The starting design was a nanobody (VHH) modelled against a polymerase beta nucleotidyltransferase domain-containing protein from Pseudomonas, where it sat across a helix and neighbouring loops. Every structure and effect described here was predicted, and none was measured.

Target: MNIETMAAAVAKWASSEPLIRKAYLFGSRVRGAHKPDSDLDVAVEIFTLQGDSSPFTTWTCEAQRLKASIAGVVPVIIDLDWYGGEVETPRIHQALEQSSVVVYNVENSTSTIPTN

Starting design: QVQLVESGGGLVQAGGSLRLSCAASGFTVSERLMGWYRQAPGKQRELVAAINASGRTGYADFVEGRFTISRGNAKNTVYLQMNSLSVEDTAVYYCATTNERSKIDRLDYWGQGTQVTVSS

Here is the predicted structure of the unmutated complex.
Amino acid sequence: MNIETMAAAVAKWASSEPLIRKAYLFGSRVRGAHKPDSDLDVAVEIFTLQGDSSPFTTWTCEAQRLKASIAGVVPVIIDLDWYGGEVETPRIHQALEQSSVVVYNVENSTSTIPTN
Amino acid sequence: QVQLVESGGGLVQAGGSLRLSCAASGFTVSERLMGWYRQAPGKQRELVAAINASGRTGYADFVEGRFTISRGNAKNTVYLQMNSLSVEDTAVYYCATTNERSKIDRLDYWGQGTQVTVSS
């Protein structure tokens, strides 16, 4: 499966998850330095669920569910990370600045974010 | 003043169980995110489990259903029940919470930690 097909699969997943604001591919597959069985590195920006004080709190409690829901959408292991900006997630921030592709952004969509 | 005091650590054989407690003072545990973190020697501190104000829980992938976070509101205490322990679970375990006055949501308050040692 090529990177364009993987990007479409991740975008479809992100559009089905109300929590996802924006999704990125990054890492070796974006740089073209990967092996056929390399992990797919995915980063997401998320909304804050009602009752949570920040995206950090929401991610802390929802990460395992999100990782399970994205598992198997492509035929490689997906390494899903939260991106909370440079201050909260400096390692992810640097990786995304080095090489990344935006594959989903709710702001490029006409859909409204469902409330829980 | 916010204080977090962990207890319940110790030496346990592989396959065994421990229950950790985090007694909180200066705030109510049901009002903010509470988390258990661990740090093995030479490694970074990592999330184990968290419970938010509404009672939703989250767990790190390595927990694999073996641990359960809960809270006892009458005792203002958060618990971590750890079952099926292995040598890889050996670490200092910390309780942590957010600072409600901070504009950046971080785990600003930490306990002193309790040692868990799992022998083979």

Residues are numbered sequentially along each chain, without an antibody scheme. The binder's Leu33 (CDR1) lay against target Phe56, Thr57 and Thr60, flanked by Leu107 (CDR3) on Phe56 and framework Leu47 on Thr60. In CDR2, Asn52 hydrogen-bonded to target Asp52 and touched Cys61, while Arg56 formed salt bridges with target Asp52 and Glu62. Asp105 (CDR3) hydrogen-bonded to target Ser53, Ser54 and Thr57, and framework Asp61 paired with target Lys67.

All substitutions were in the binder. Each step was made on, and compared with, the working design, meaning the best one up to that point.

## Step 1: Gly58Arg

Gly58Arg was expected to hurt badly. This CDR2 glycine had only grazed target Thr60 and Cys61, and with arginine the binder could not be placed reliably, perhaps for lack of room beside the helix.

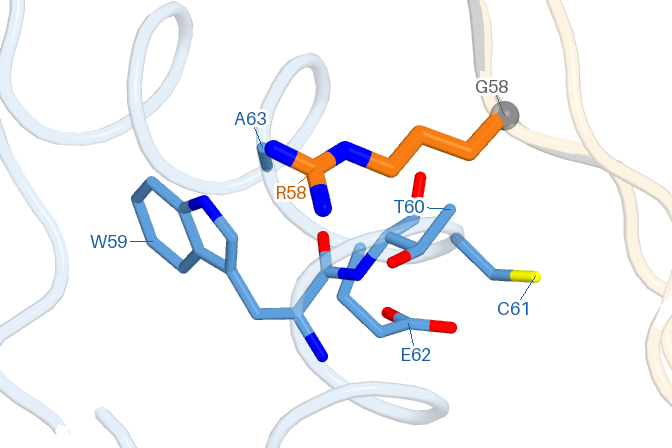
Gly58Arg laid onto the earlier pose, with the old residue gray, the new one orange and target residues, including Thr60 and Cys61, blue. In every panel, a dashed line is a polar contact in that particular model; the text follows the consensus of the predictions, so the two can differ.

## Step 2: Asn52Tyr

Asn52Tyr was also expected to hurt greatly. Asparagine had hydrogen-bonded to target Asp52 beside Cys61, whereas tyrosine gave no dependable pose. Its ring may be too bulky for this spot.

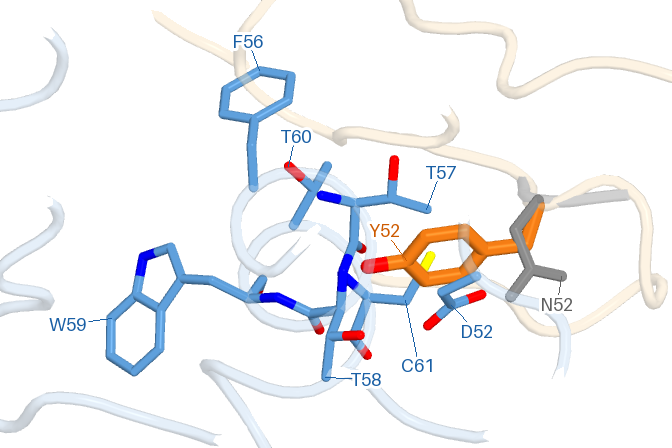
Asn52Tyr overlaid on the earlier pose, near target Asp52, Thr57 and Cys61.

## Step 3: Tyr59His

Little change was expected from Tyr59His, and it was not kept. Both rings merely brushed target Gln64, suggesting that this CDR2 position contributed little directly.

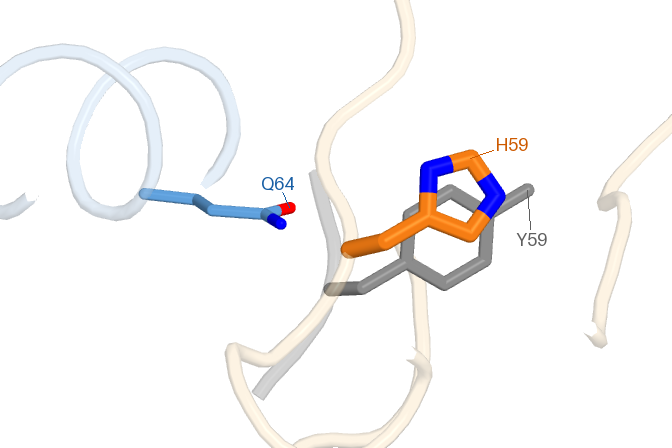
Tyr59His beside target Gln64.

## Step 4: Leu33Asn

Leu33Asn was expected to hurt. Leucine had covered target Phe56, Thr57 and Thr60, and the variant's placement was uncertain. A polar amide is probably a poor partner for an aromatic ring and threonine methyl groups.

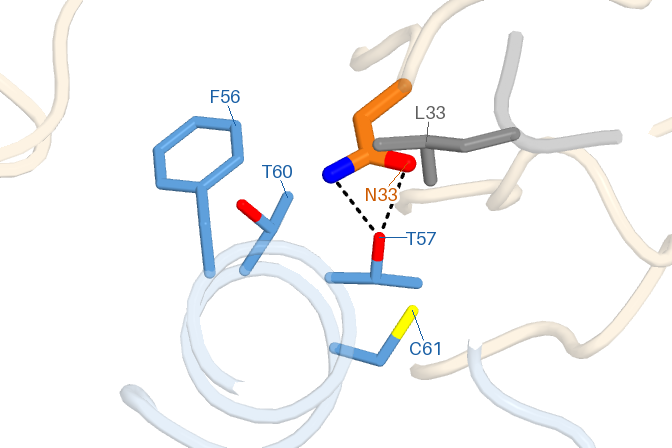
Leu33Asn with target Phe56, Thr57 and Thr60.

## Step 5: Asn52Lys + Asp105Leu

Together, Asn52Lys + Asp105Leu were expected to hurt severely. The old side chains had supplied hydrogen bonds to target Asp52, Ser53, Ser54 and Thr57. Lysine is much longer than asparagine, and leucine's side chain cannot hydrogen-bond, but no reliable complex emerged and the blame could not be divided.

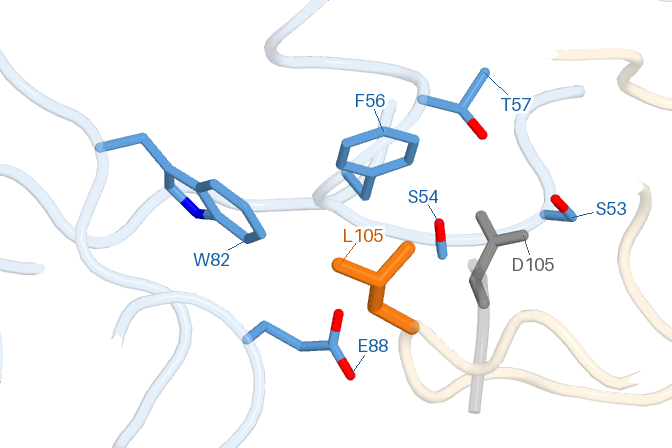
Asp105Leu near target Ser53, Ser54, Phe56 and Thr57.

## Step 6: Ala50Val + Arg106Lys

The pair Ala50Val + Arg106Lys was expected to hurt. Binder Ala50 had lightly touched target Thr60 and Cys61, as Arg106 had target Val87 and Glu88. Such faint contacts do not explain why the variant lacked a convincing pose.

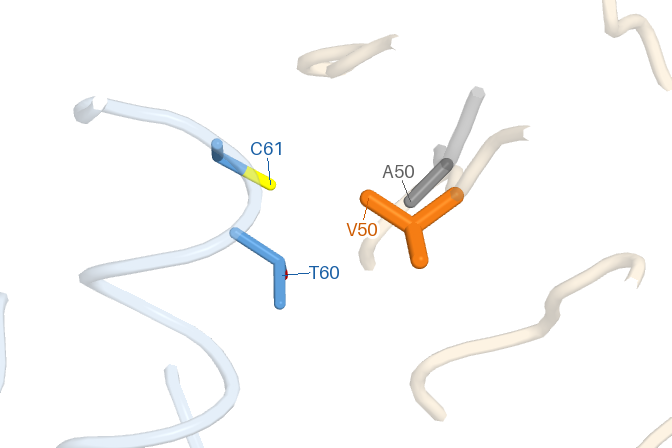
Ala50Val beside target Thr60 and Cys61.

## Step 7: Leu33Asp + Tyr59Gln

Leu33Asp + Tyr59Gln was expected to hurt a great deal. The binding pose became uncertain. Putting a charge where leucine had covered target Phe56 is a plausible cause, although the change beside target Gln64 may have contributed.

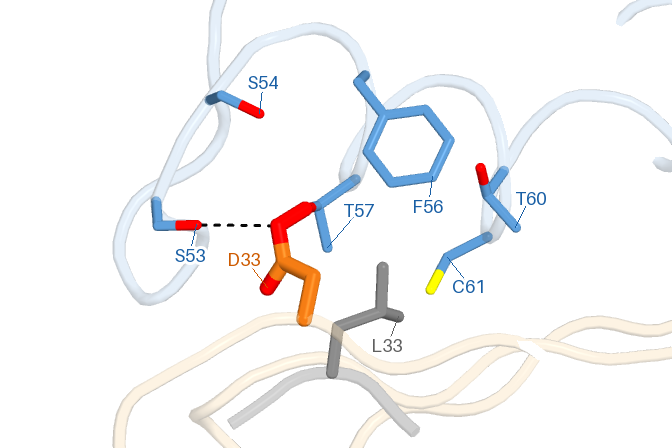
Leu33Asp with target Phe56, Thr57 and Thr60.

## Step 8: Leu107Asn

In CDR3, Leu107Asn was expected to hurt sharply. Leucine had rested on target Phe56, and asparagine left no trustworthy pose. As at binder position 33, that ring seemed to need a nonpolar neighbour.

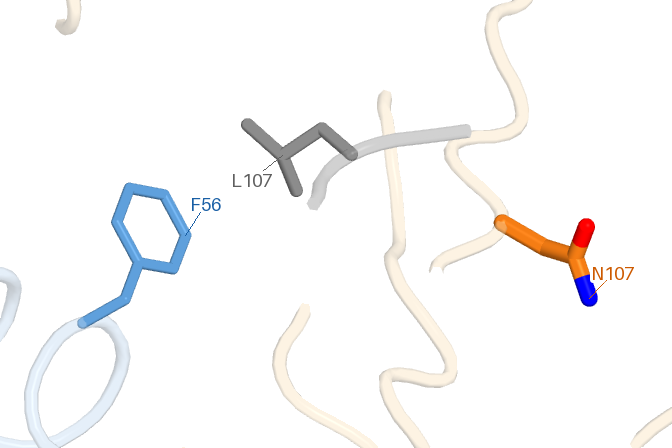
Leu107Asn superimposed on the earlier pose, beside target Phe56.

## Step 9: Gly58Ser

Gly58Ser was expected to hurt, leaving the starting sequence as the working design. Where glycine had skimmed target Thr60 and Cys61, even a small side chain made the placement doubtful in this background. The contacts gave no clear reason.

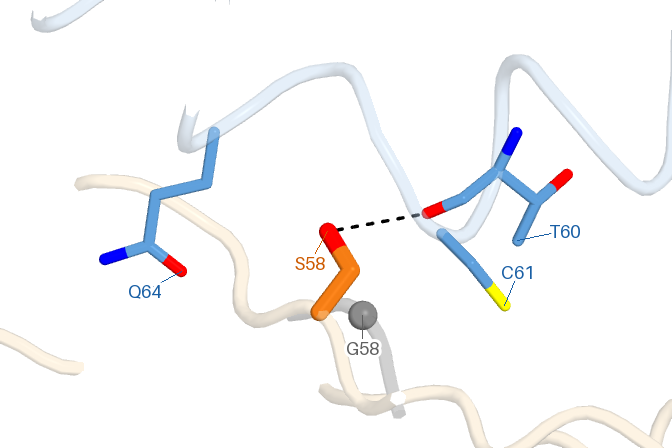
Gly58Ser near target Thr60, Cys61 and Gln64.

## Step 10: Asn52Ser

Asn52Ser was expected to help and entered the working design. Serine gave up the hydrogen bond to target Asp52 and only lightly touched target Asp52, Thr57 and Cys61, so added contact cannot explain the gain. A smaller residue may let CDR2 settle more easily, which would fit the results with tyrosine and lysine.

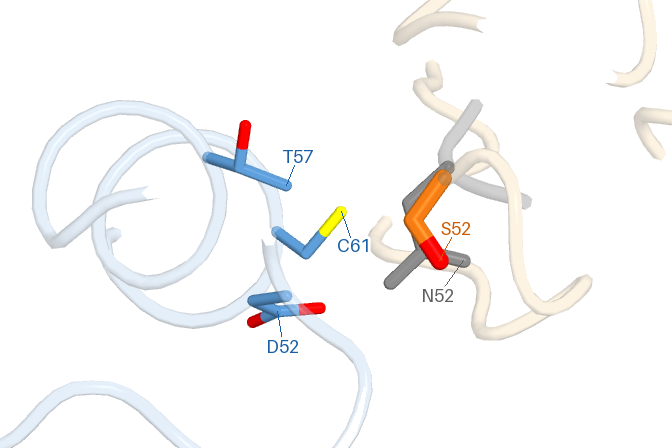
Asn52Ser with target Asp52, Thr57 and Cys61.

## Step 11: Thr57Met

Thr57Met was expected to make no real difference and was set aside. Either residue at this CDR2 position made only glancing contact with target Cys61, so the longer side chain found nothing new to cover.

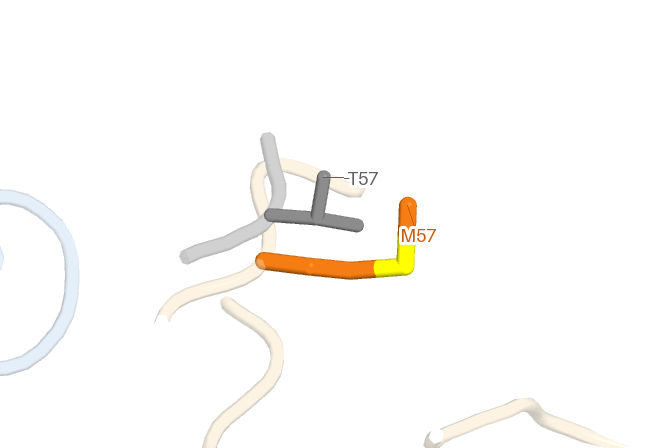
Thr57Met, with no target residue near enough to draw.

## Step 12: Asp105His

Asp105His was expected to help, and it was carried forward. In the working design, aspartate had hydrogen-bonded to target Ser54, lain against Ser54 and Phe56, and made a backbone hydrogen bond to Glu88. Histidine kept the packing and the backbone bond, and traded the Ser54 bond for another to Glu88, while binder Ile104 lost its packing on that glutamate. A ring that can donate a hydrogen bond probably suits this acidic neighbour better than a negative charge does.

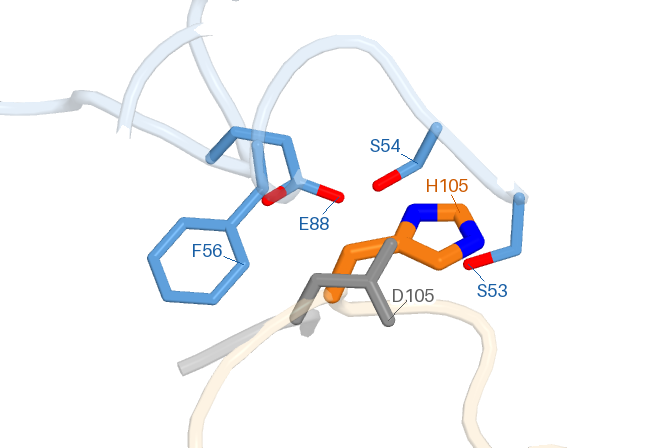
Asp105His among target Ser53, Ser54, Phe56 and Glu88.

## Step 13: Thr98Leu + Arg106Phe

Thr98Leu + Arg106Phe was expected to hurt heavily. Both new CDR3 side chains pressed against target Phe56, the phenylalanine also reached target Trp82 and Glu88, and binder Glu100 gained a hydrogen bond to target Ser53. However, binder His105 lost its packing on target Ser54 and its backbone bond to Glu88, and binder Arg56 left target Leu49. The added bulk may have displaced more useful interactions, though neither substitution was tested alone.

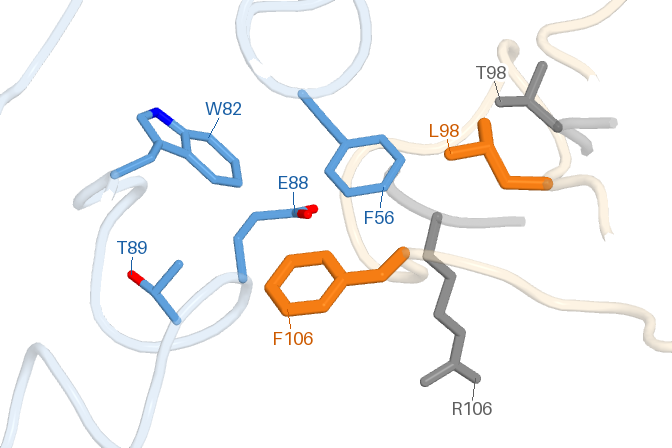
Thr98Leu + Arg106Phe with target Phe56, Trp82 and Glu88.

## Step 14: Arg56Gly

Arg56Gly was expected to hurt badly. It removed the side chain that had lain on target Leu49 and bridged Asp52 and Glu62, and no reliable pose remained. Losing this charge pairing was the likely cause.

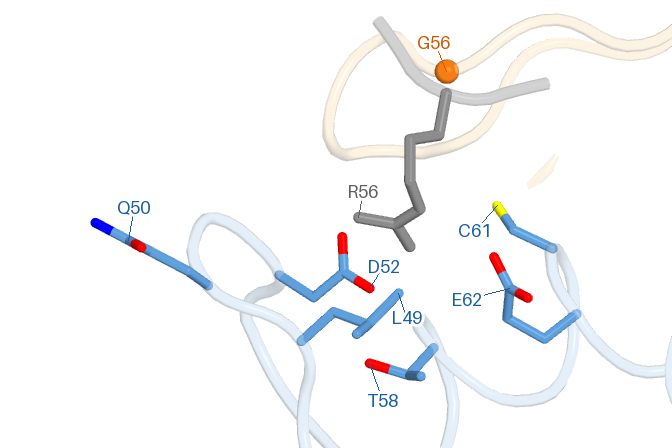
Arg56Gly near target Leu49, Asp52 and Glu62.

## Step 15: Arg56Gln

Arg56Gln, too, was expected to hurt greatly. Glutamine can hydrogen-bond but cannot form salt bridges with target Asp52 and Glu62, and the placement was again uncertain. Polarity alone apparently could not replace arginine's charge and reach.

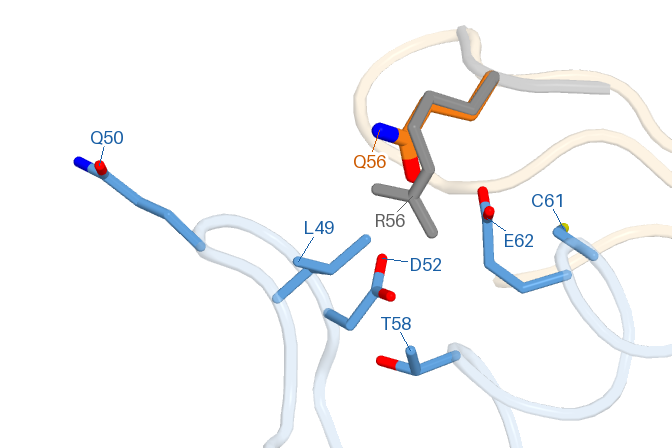
Arg56Gln laid onto the earlier pose, near target Leu49, Asp52 and Glu62.

## Step 16: Gly58Ser

With binder Ser52 and His105 present, Gly58Ser was expected to be roughly neutral and was not kept. Serine lay against target Cys61 and hydrogen-bonded to its backbone, and binder Glu100 bonded to target Ser53. These gains may have been offset as binder Leu33 lost its packing on target Phe56, and Arg56 on target Leu49. The contrast with step 9 suggests that tolerance here depended on the rest of the binder.

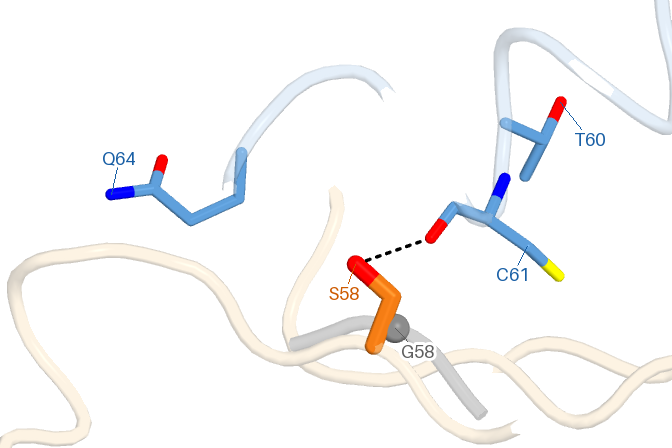
Gly58Ser beside target Thr60, Cys61 and Gln64.

## Step 17: Ala50Gln + Arg56His

In combination, Ala50Gln + Arg56His were expected to hurt severely. No dependable complex was predicted. Histidine, shorter and mostly uncharged, probably could not bridge target Asp52 and Glu62, and glutamine may also have crowded target Thr60 and Cys61.

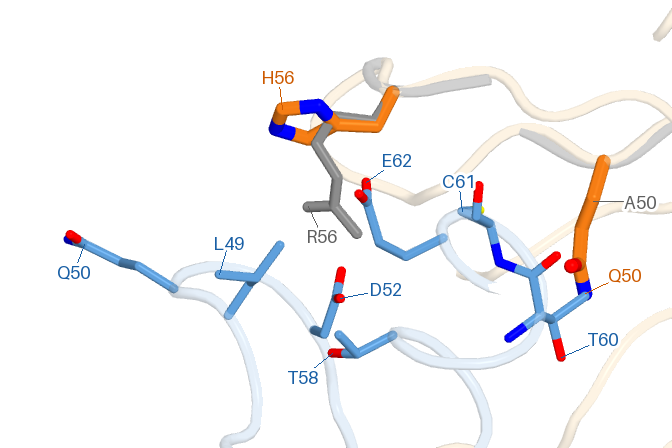
Ala50Gln + Arg56His overlaid on the earlier pose, with target Asp52, Thr60, Cys61 and Glu62.

## Step 18: Gly58Met

Gly58Met was expected to hurt a great deal. Yet methionine packed against target Cys61, and binder Asp61 gained a hydrogen bond to target Gln64. These contacts do not account for the result, though it echoed that of arginine, another long side chain.

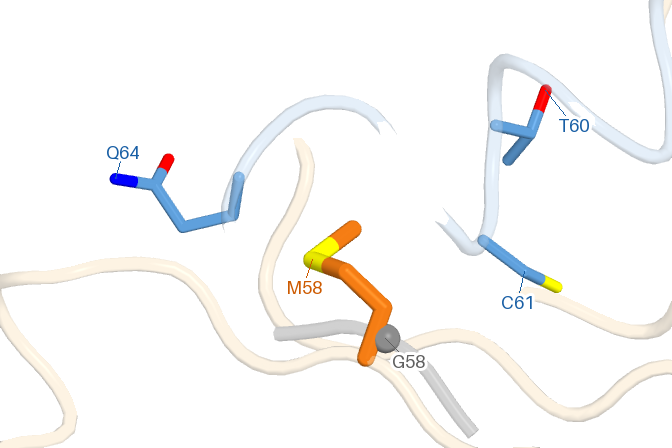
Gly58Met near target Thr60, Cys61 and Gln64.

## Step 19: Ile104Leu + Leu107Phe

Ile104Leu + Leu107Phe was expected to help, and both were kept. Binder position 104 extended its packing from target Val87 to Glu88 as well, and position 107 from target Phe56 to Thr60, while binder Arg56 lost its packing on target Leu49. Broader coverage by CDR3 may explain the gain, but neither substitution can be credited alone.

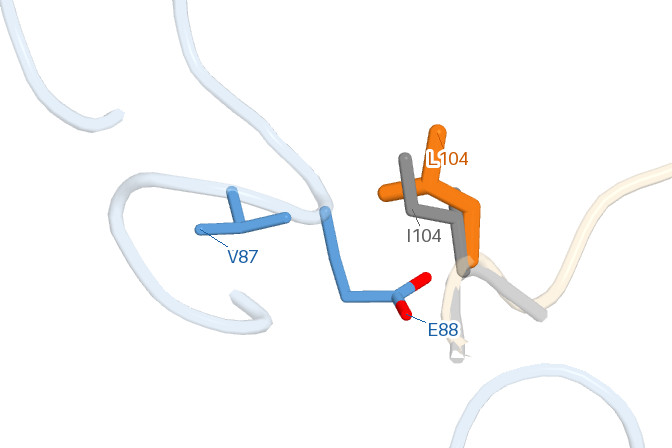
Ile104Leu against target Val87 and Glu88.

## The final design

The best design overall carried Asn52Ser + Ile104Leu + Asp105His + Leu107Phe. It was predicted to be far better than the start, with a confidently modelled interface.

Final design: QVQLVESGGGLVQAGGSLRLSCAASGFTVSERLMGWYRQAPGKQRELVAAISASGRTGYADFVEGRFTISRGNAKNTVYLQMNSLSVEDTAVYYCATTNERSKLHRFDYWGQGTQVTVSS

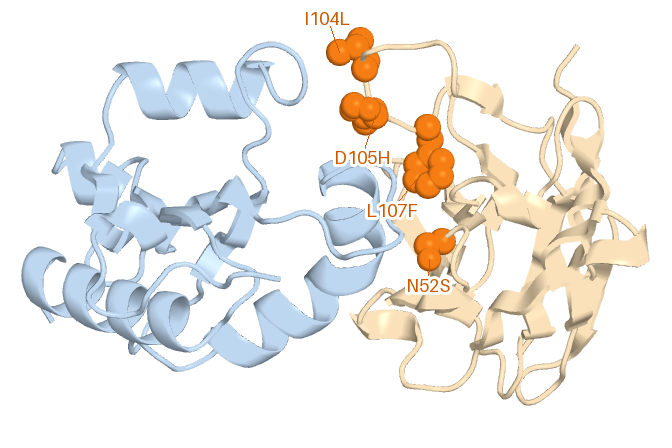
The whole final complex, with the target pale blue, the binder pale orange and side chains that differ from the start as orange spheres.

## What the target wants

The predictions favored nonpolar cover over target Phe56 and Thr60, supplied by binder Leu33 and Phe107, and an arginine at binder position 56 to pair with target Asp52 and Glu62. Near target Val87 and Glu88, they favored histidine at binder position 105, which both packed and hydrogen-bonded, with Leu104 alongside. In CDR2 they favored small residues: serine at 52 and glycine at 58, where serine was tolerated only in the later background.

They disfavored polar replacements at binder positions 33 and 107, loss of Arg56, and bulky side chains at 52 or 58. Enlarging the nonpolar surface at 98 and 106 together also fared poorly, so extra contact alone was an unreliable guide to predicted binding.